This site on a Nif11 domain-containing protein from Cyanophyceae poses a mixed chemical problem. Its helices and loops place acidic and basic side chains among aromatic rings and exposed backbone, and the binder, an antibody Fv, must accommodate them all on one surface. All structures and binding effects described here are model predictions, not experimental observations.

Target: MNKQKLLDRAREFGGEARANYRADVITKADRDDLVSAAGLSDWGDFPEDLRRELIAAFAEGYRSESKHYI

Starting design: VH: EVQLVQSGAEVKKPGESLKISCKGSGYSFDYYNDGWVRQMPGKGLEWMGVIFTYNGDIRYSPSFQGQVTISADKSISTAYLQWSSLKASDTAMYYCARKLINIDPYVRYTGKQVWGKGTTVTVSS VL: QSVLTQPPSASGTPGQRVTISCSGSSSNIGRFNAYWYQQLPGTAPKLFIYRNNKRASGVPDRFSGSKSGTSASLAISGLRSEDEADYYCAADDDSRERYVFGTGTKVTVL

Co-folded model of the target and the binder:
Amino acid sequence: MNKQKLLDRAREFGGEARANYRADVITKADRDDLVSAAGLSDWGDFPEDLRRELIAAFAEGYRSESKHYI
Amino acid sequence: EVQLVQSGAEVKKPGESLKISCKGSGYSFDYYNDGWVRQMPGKGLEWMGVIFTYNGDIRYSPSFQGQVTISADKSISTAYLQWSSLKASDTAMYYCARKLINIDPYVRYTGKQVWGKGTTVTVSS
Amino acid sequence: QSVLTQPPSASGTPGQRVTISCSGSSSNIGRFNAYWYQQLPGTAPKLFIYRNNKRASGVPDRFSGSKSGTSASLAISGLRSEDEADYYCAADDDSRERYVFGTGTKVTVL
């Protein structure tokens, strides 16, 4: 899975978190999914810059999602 | 099967009070958001407000703030929309919509949104 | 002044592609995800598109959503008679702290 697709997936997880009244925090379950999607073994296998971008994408997805008005 | 059952049609006079209900069934989630939507005859959809059962928080559209009261009784999966003094302009269809929530951050959950069939409210002299 | 503006109507023949615009602003579509609802005659609305472009469960893949800048769009490819309905966009609006529906578009199949 290329970098842009990983970022899009992290953004989707952020939206899901807000839609389910969860905190704006990327979890172990989210990280494990991204690791698997990248074909890696561990979160630490991502370059540090990419880890920061994935966390930022999650946060962006969270902020863009509805505040559960319906 | 997840269902929302709304209370029956109402014919009222201006100045009367009214409380309509929206009861959910067919699911085991403890938390949900319940929203209310007005549709006047021949018109579009209007968001009125929402109640969050996780913490009891309530948000109103500015157009409806102070005009209606939204409440819920979580023990019977029921949400309410209430007027203290109806006006003829309240004549409309009122839908409830409910979003089921899974707060467990270890569970992938896209959410499920369900709508009631609506309650017709007619207010006339 | 409507926050989310849609054309009042749109039409096509069976098999055609129909698009519906939803014009918003930086306080809504420009900032928050767009949603789309279908309302068949005499029935309650149903969520069709969430998070700009995700189809809700059971929605045919001929329905697609997109967002660009402060506008969202719903497209129906391969138009069928059962698609004749009213369609509403929706989004949060930060200037009013509320969820807002668009003005609605009646789709007619000719």
């Amino acid at each position: 899975m290329n970098k842009q697709k990983l970022l899009d997936r992290a953004r989707e997880f952020g939206g899901e978190a807000r839609a389910n009244y969860r905190a704006d925090v990327i979890t172990k379950a989210d990280r494990d999914d991204l690791v698997s999607a990248a074909g890696l073994s561990d979160w630490g296998d991502f370059p540090e810059d990419l880890r920061r971008e994935l966390i930022a994408a999650f946060a962006e997805g969270y902020r863009s999602e509805s505040k559960h008005y319906i | 099967e997840v269902q929302l059952v709304q209370s029956g049609a109402e014919v009222k006079k201006p100045g009367e009070s009214l409380k309509i209900s929206c009861k959910g069934s067919g699911y085991s989630f403890d938390y949900y958001n319940d929203g209310w939507v007005r549709q006047m005859p021949g018109k579009g959809l209007e968001w009125m407000g929402v109640i969050f059962t996780y913490n009891g928080d309530i948000r109103y559209s500015p157009s409806f703030q102070g005009q209606v009261t939204i409440s819920a009784d979580k023990s019977i999966s029921t949400a309410y929309l209430q007027w203290s003094s109806l006006k003829a302009s309240d004549t409309a269809m009122y839908y409830c919509a409910r979003k089921l929530i899974n707060i467990d951050p270890y569970v992938r959950y896209t959410g499920k949104q369900v709508w009631g069939k609506g309650t017709t409210v007619t207010v006339s002299s | 002044q409507s926050v989310l503006t849609q054309p009042p109507s749109a039409s096509g023949t069976p098999g055609q592609r129909v698009t519906i615009s939803c014009s918003g602003s930086s306080s809504n579509i420009g900032r928050f995800n767009a949603y789309w609802y279908q309302q068949l005659p005499g029935t309650a609305p149903k969520l069709f598109i969430y998070r700009n472009n995700k189809r809700a469960s059971g929605v045919p893949d001929r329905f697609s959503g997109s967002k660009s800048g402060t506008s969202a769009s719903l497209a129906i490819s391969g138009l069928r008679s059962e698609d004749e309905a009213d369609y509403y966009c929706a989004a949060d609006d930060d200037s009013r702290e509320r969820y807002v529906f668009g003005t609605g578009t009646k789709v007619t199949v000719l």

Numbering is sequential along each chain rather than by an antibody convention. Each round mutates the parent sequence, meaning the best design so far.

## Round 1

The light-chain mutations are p.Asn33Val, p.Tyr35Thr and p.Asp92Met. The original residues hydrogen-bond to the target's Ser64–Lys67 stretch. Once these changes are considered, binding is expected to decrease sharply relative to the parent sequence. Light-chain Val33 keeps its backbone bond to target Ser64, Thr35 loses steady contact and Met92 only packs against target Ser66. Removing the side-chain hydrogen bonds together probably leaves this polar stretch poorly matched.

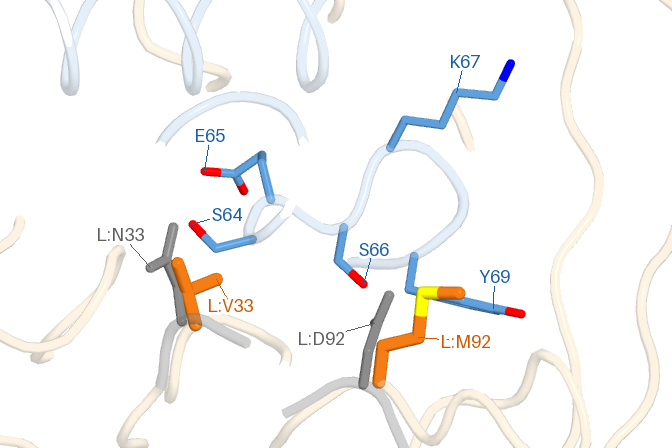
Light-chain p.Asp92Met and p.Asn33Val near target Ser64–Lys67, with old side chains gray, new ones orange and target residues blue. Dashes in these pictures mark polar contacts in a single prediction; a bond that most other predictions lack is treated as absent in the text.

## Round 2

Heavy-chain p.Lys99His and p.Arg108Met alter CDR-H3. The lysine grazes target Ala19 and Ile70, while the arginine packs against target Phe13 and forms salt bridges with Glu16 and Asp30. This variant is predicted to bind much more loosely. The histidine hydrogen-bonds to the target Ala19 backbone, but the methionine only brushes target Glu12 and the pose shifts. Loss of the salt bridges is a likely contributor.

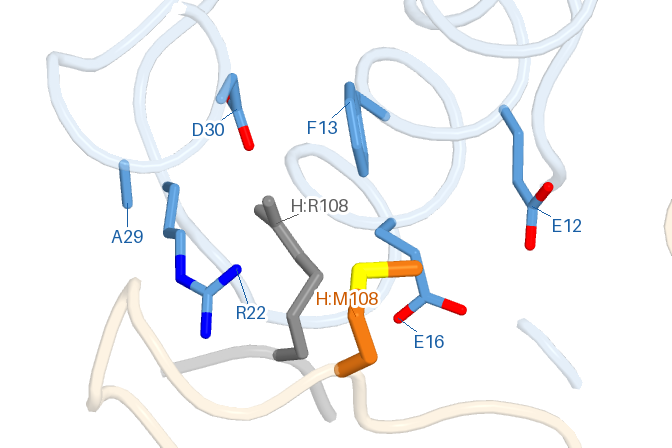
Heavy-chain p.Arg108Met with target Phe13, Glu16 and Asp30.

## Round 3

Heavy-chain p.Tyr109Ser accompanies light-chain p.Arg51Leu. The tyrosine's backbone bonds to target Glu16 and Asn20; the arginine contacts target Gly15 and Glu16 and pairs with Glu65. The variant is modelled as binding less tightly than the parent sequence. The serine retains only the Glu16 bond, and the leucine packs on target Glu12 instead. A hydrocarbon side chain probably suits these acidic surroundings poorly.

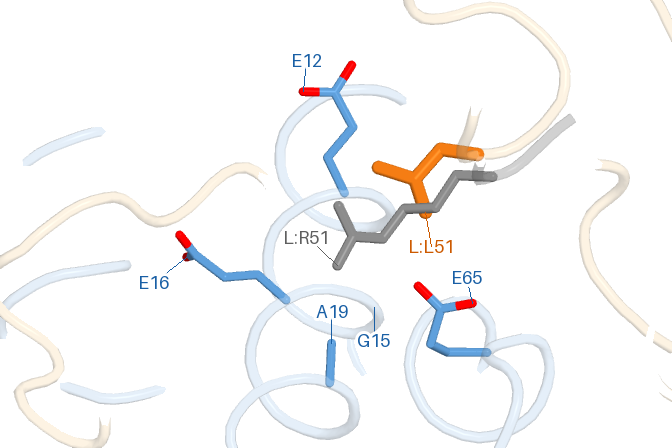
Light-chain p.Arg51Leu with target Glu12, Gly15, Glu16 and Glu65.

## Round 4

Light-chain p.Phe32Trp, p.Asn33Tyr and p.Asp92Asn replace two residues lying against target Ser64 and one bonded to target Ser66 and Lys67. Predicted affinity, with the parent sequence as reference, falls steeply. No reliable binding arrangement emerges, so new contacts cannot be assigned. Crowding by two larger neighbours is one possible cause.

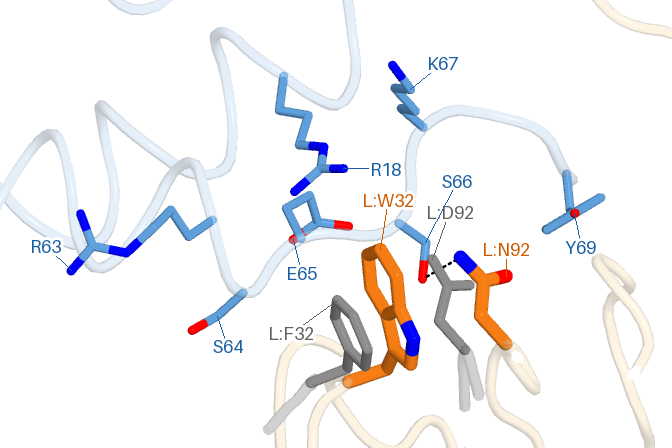
Light-chain p.Asp92Asn and p.Phe32Trp near target Arg63–Lys67.

## Round 5

Heavy-chain p.Phe52Thr replaces a ring touching target Tyr21 and His68, and light-chain p.Asp92Gly removes the side chain bonded to target Ser66. The pair enhances computed affinity and is carried forward. The threonine still packs on Tyr21, while the glycine hardly reaches Ser66. Heavy-chain Asn33 gains contacts with target Tyr21 and Lys67, and heavy-chain Lys99 bonds to the target Ala19 backbone. Smaller side chains may let these neighbours settle closer, offsetting the lost salt bridge between light-chain Asp94 and target Lys67.

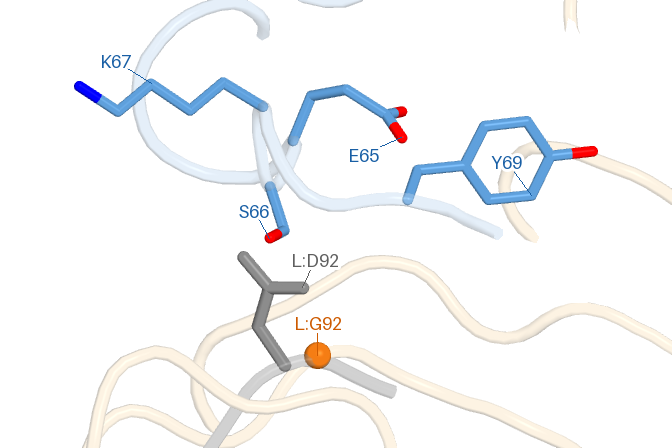
Light-chain p.Asp92Gly near target Ser66 and Lys67.

## Round 6

Heavy-chain p.Tyr106Asp replaces a ring resting on target Thr27, and light-chain p.Lys54Thr replaces the salt-bridge partner of target Glu12. With both included, binding is expected to decrease. The aspartate and threonine only skim target Ala29 and Glu12, respectively. Lost packing, lost ion pairing and a more negative charge facing acidic helices could each contribute.

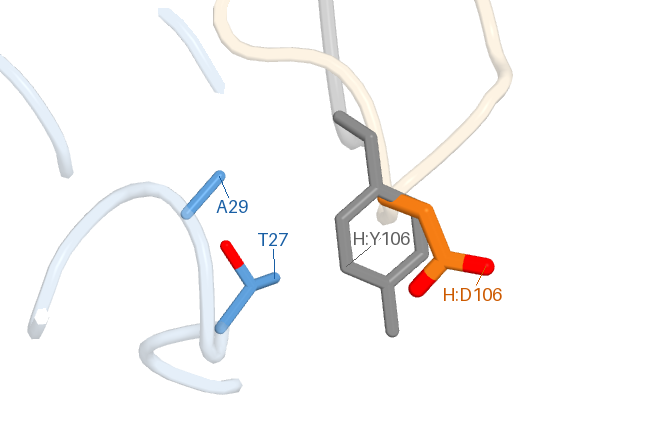
Heavy-chain p.Tyr106Asp with target Thr27 and Ala29.

## Round 7

The heavy-chain mutations are p.Ala97Tyr, p.Lys99Leu and p.Pro105Leu. The alanine packs on target Ile70, the lysine bonds to target Ala19 and lies against Tyr69 and Ile70, and the proline grazes target Arg22 and Thr27. Predicted binding is far looser. Heavy-chain Tyr97 and Leu105 pack against the same partners as their predecessors, but Leu99 loses the Ala19 bond and nearly all contact. Added hydrophobic bulk apparently fails to replace polar anchoring.

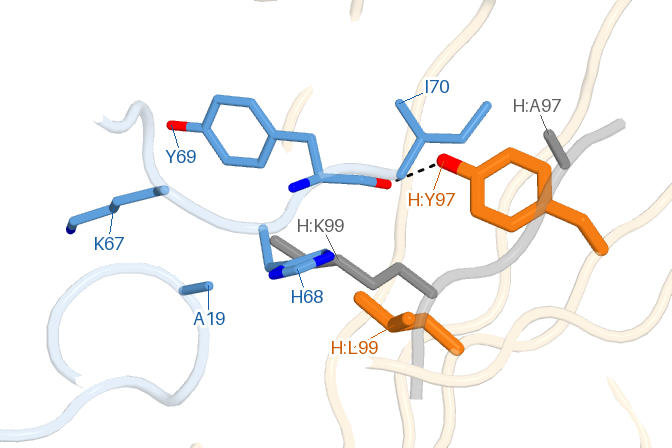
Heavy-chain p.Lys99Leu and p.Ala97Tyr with target Ala19, Tyr69 and Ile70.

## Round 8

Heavy-chain p.Tyr54Phe alters a ring packed on target Tyr21; light-chain p.Tyr35Ile replaces one that bonds to target Glu65 and touches Tyr69. The variant is predicted to bind about as tightly as the parent sequence, which is retained. Both packing contacts survive, suggesting that neither hydroxyl is essential.

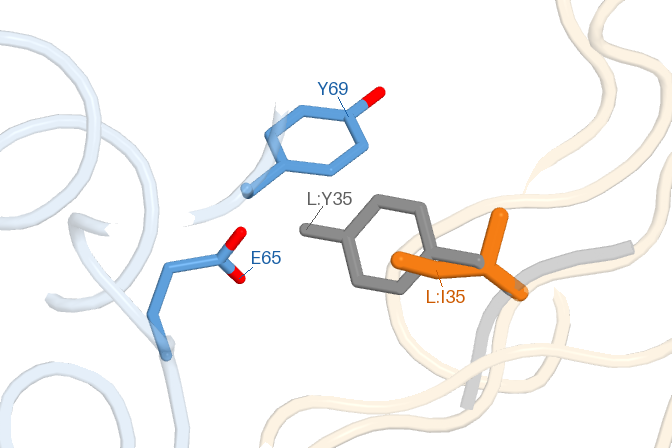
Light-chain p.Tyr35Ile with target Glu65 and Tyr69.

## Round 9

Heavy-chain p.Leu100Tyr and p.Tyr109Asp accompany light-chain p.Arg98Glu. The leucine grazes target Asn20, the tyrosine's backbone bonds to target Glu16 and Asn20, and the arginine has no persistent contact. Computed affinity increases, and all three mutations enter the parent sequence. Heavy-chain Asp109 keeps the Glu16 backbone bond and hydrogen-bonds to Asn20, which may offset its proximity to Glu16's like charge. Heavy-chain Tyr100 and light-chain Glu98 barely reach the target, so the contacts explain the gain only partly.

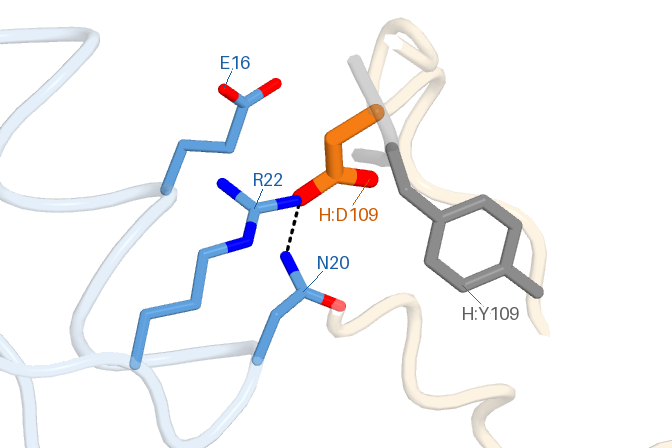
Heavy-chain p.Tyr109Asp with target Glu16, Asn20 and Arg22.

## Round 10

Heavy-chain p.Tyr54Asn and p.Tyr100Leu accompany light-chain p.Phe32Ile. The original rings respectively pack on target Tyr21, graze Asn20 and cover Ser64–Ser66. These substitutions reduce predicted affinity. All three replacements make only glancing contact, and lost aromatic packing at heavy-chain 54 and light-chain 32 is a plausible cause.

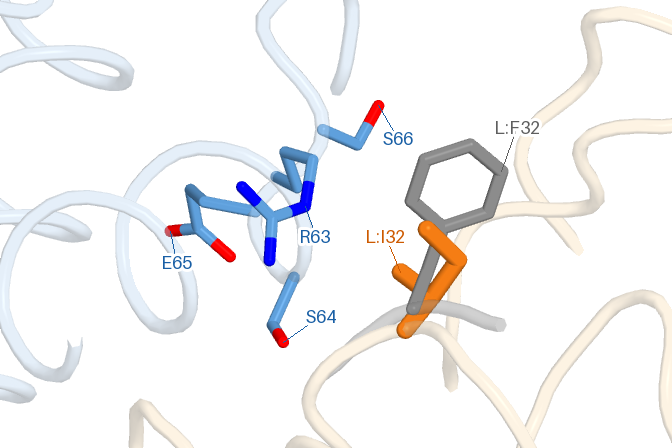
Light-chain p.Phe32Ile with target Arg63–Ser66.

## Round 11

Heavy-chain p.Lys99Arg accompanies light-chain p.Tyr35Asn and p.Gly92Asp. The lysine contacts target Ala19, Tyr69 and Ile70, the tyrosine contacts target Glu65 and Tyr69, and the glycine skims target Ser66. Once these changes are considered, binding is expected to increase, and all are kept. Heavy-chain Arg99 hydrogen-bonds to the backbones of both Ala19 and Ile70, as its branched guanidinium group allows. Light-chain Asp92 restores bonds to target Ser66 and Lys67, while light-chain Asn35 only brushes Ile70. The added bonds probably help secure the target's terminal loop.

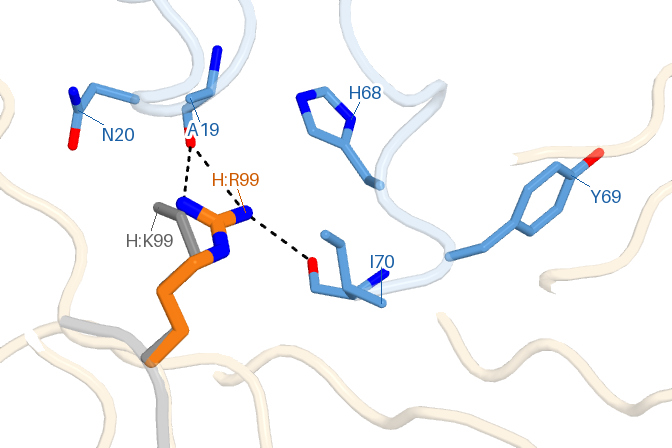
Heavy-chain p.Lys99Arg with target Ala19, Tyr69 and Ile70.

## Round 12

Heavy-chain p.Tyr54Phe and p.Tyr106His exchange rings that rest on target Tyr21 and Ala29. The variant is modelled as binding much like the parent sequence, which stays in place. Each new ring keeps its partner, so packing seems to matter more than the hydroxyls.

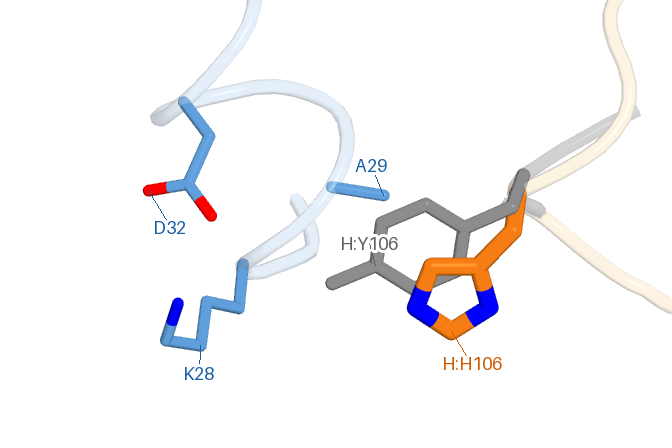
Heavy-chain p.Tyr106His with target Lys28, Ala29 and Asp32.

## Round 13

Heavy-chain p.Asp104Asn and p.Tyr106Phe accompany light-chain p.Arg51Leu. The aspartate grazes target Arg22, the tyrosine packs on target Ala29, and the arginine pairs with target Glu65. The variant is predicted to bind less tightly than the parent sequence. The asparagine forms a backbone bond to Arg22 and the phenylalanine keeps Ala29, but the leucine again turns to target Glu12. As in round 3, the missing salt bridge is the likeliest cause.

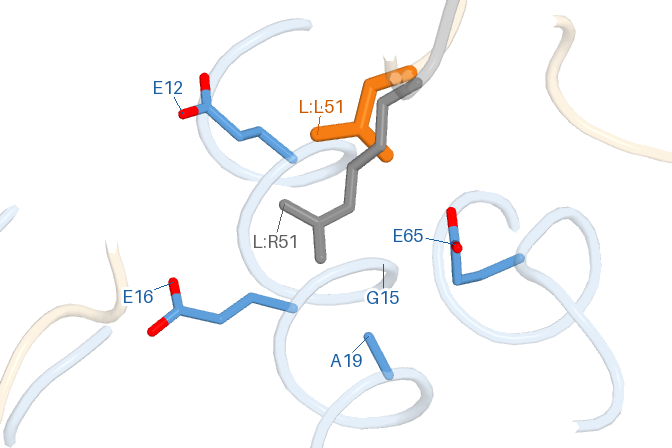
Light-chain p.Arg51Leu with target Glu12, Glu16 and Glu65.

## Round 14

Heavy-chain p.Arg108Ala replaces the partner of target Phe13, Glu16 and Asp30. Light-chain p.Asn33Gln and p.Asn35Trp replace asparagines that respectively bond to target Ser64 and Glu65 and brush Ile70. Computed affinity drops markedly against the parent sequence. The glutamine bonds to target Glu65 and Ser66 but loses Ser64, the tryptophan packs on target Tyr69, and the alanine has no lasting contact. The new contacts probably cannot make up for the lost salt bridges and backbone pairing.

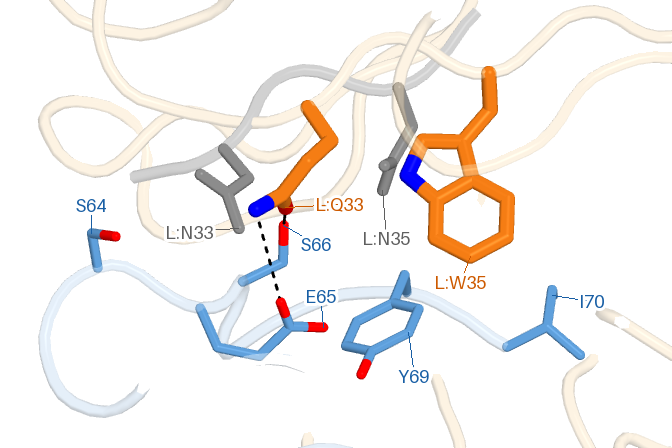
Light-chain p.Asn33Gln and p.Asn35Trp with target Ser64–Ser66, Tyr69 and Ile70.

## Round 15

Heavy-chain p.Arg99Asp replaces the link between the target Ala19 and Ile70 backbones, and light-chain p.Asp94Ser replaces the salt-bridge partner of target Lys67. The pair greatly reduces predicted affinity. The aspartate merely packs on target Tyr69 and Ile70, and the serine loses contact. A carboxylate cannot donate hydrogen bonds to backbone oxygens, which probably matters more, since round 5 tolerated losing the Lys67 bridge.

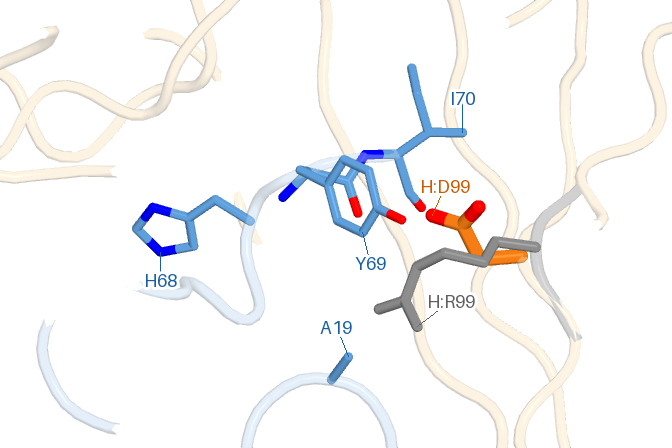
Heavy-chain p.Arg99Asp with target Ala19, Tyr69 and Ile70.

## Round 16

Heavy-chain p.Asn102Asp accompanies light-chain p.Phe32Thr and p.Lys54Tyr. The asparagine's backbone bonds to target Asn20 and Arg22, the phenylalanine packs on target Lys67, and the lysine pairs with target Glu12. With these mutations, binding is expected to decrease sharply. The model finds no dependable pose, so the cause remains uncertain, although a ring and a salt-bridge partner are both removed.

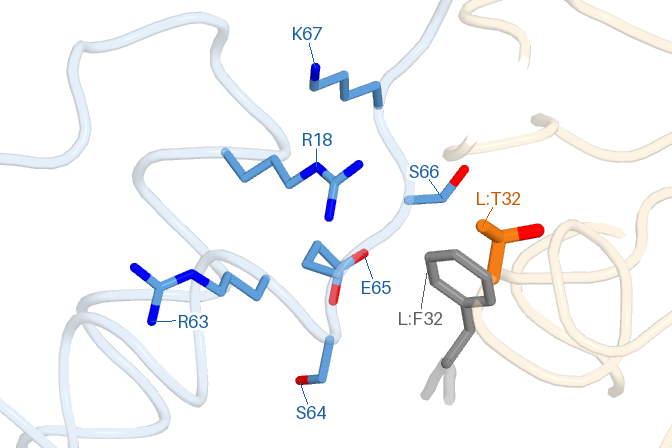
Light-chain p.Phe32Thr near target Arg63–Lys67.

## Round 17

Heavy-chain p.Arg99His replaces the residue bonded to target Ala19 and Ile70, and light-chain p.Phe32His replaces the ring on target Lys67. Predicted binding is much looser. Heavy-chain His99 only packs on target Tyr69, and light-chain His32 just skims target Arg63–Glu65. Histidine is probably too short to span both backbone sites, although the lost phenyl packing may also contribute.

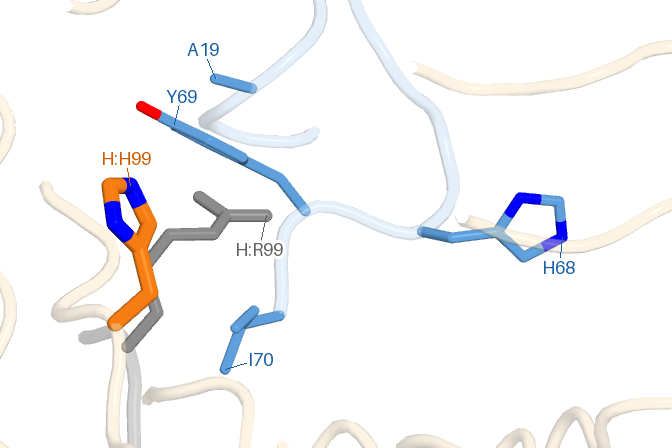
Heavy-chain p.Arg99His with target Ala19, Tyr69 and Ile70.

## Final design and site preferences

The best design comes from round 11, with a confidently modelled interface and far stronger predicted binding than the start. It carries heavy-chain p.Phe52Thr, p.Lys99Arg, p.Leu100Tyr and p.Tyr109Asp, and light-chain p.Tyr35Asn and p.Arg98Glu; light-chain 92 has returned to aspartate.

Final design: VH: EVQLVQSGAEVKKPGESLKISCKGSGYSFDYYNDGWVRQMPGKGLEWMGVITTYNGDIRYSPSFQGQVTISADKSISTAYLQWSSLKASDTAMYYCARRYINIDPYVRDTGKQVWGKGTTVTVSS VL: QSVLTQPPSASGTPGQRVTISCSGSSSNIGRFNANWYQQLPGTAPKLFIYRNNKRASGVPDRFSGSKSGTSASLAISGLRSEDEADYYCAADDDSREEYVFGTGTKVTVL

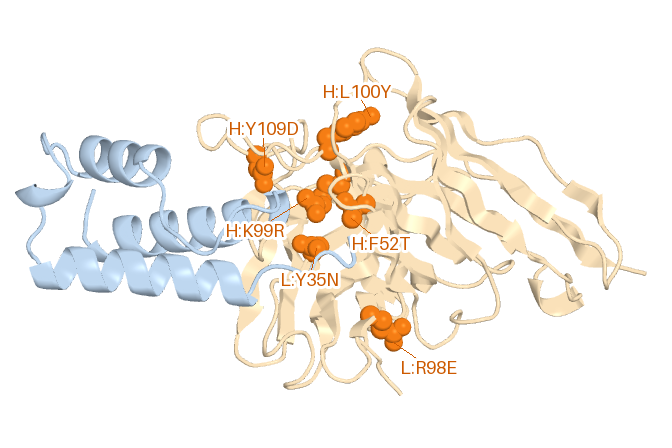
The final complex, with the target pale blue, the binder pale orange and side chains that differ from the start as orange spheres.

Because mutations come in groups, preferences at single positions are inferences. The predictions favor long, positive side chains facing the target's acids: heavy-chain Arg108 for Glu16 and Asp30, light-chain Arg51 for Glu65, and light-chain Lys54 for Glu12. They also favor a long hydrogen-bond donor at heavy-chain 99, with arginine linking the target Ala19 and Ile70 backbones.

The target's Ser64–Lys67 stretch appears to suit light-chain Asn33 and Phe32, with aspartate, or in one setting glycine, at light-chain 92. Target Tyr21 is served by threonine at heavy-chain 52 and an aromatic ring at heavy-chain 54, and target Ala29 by a ring at heavy-chain 106. Heavy-chain Asn102 and Asp109 bond to target Asn20, while light-chain 35 is comparatively tolerant. The predictions argue against neutralizing the basic anchors, replacing the packing rings with small side chains, or trading polar contacts for hydrophobic bulk.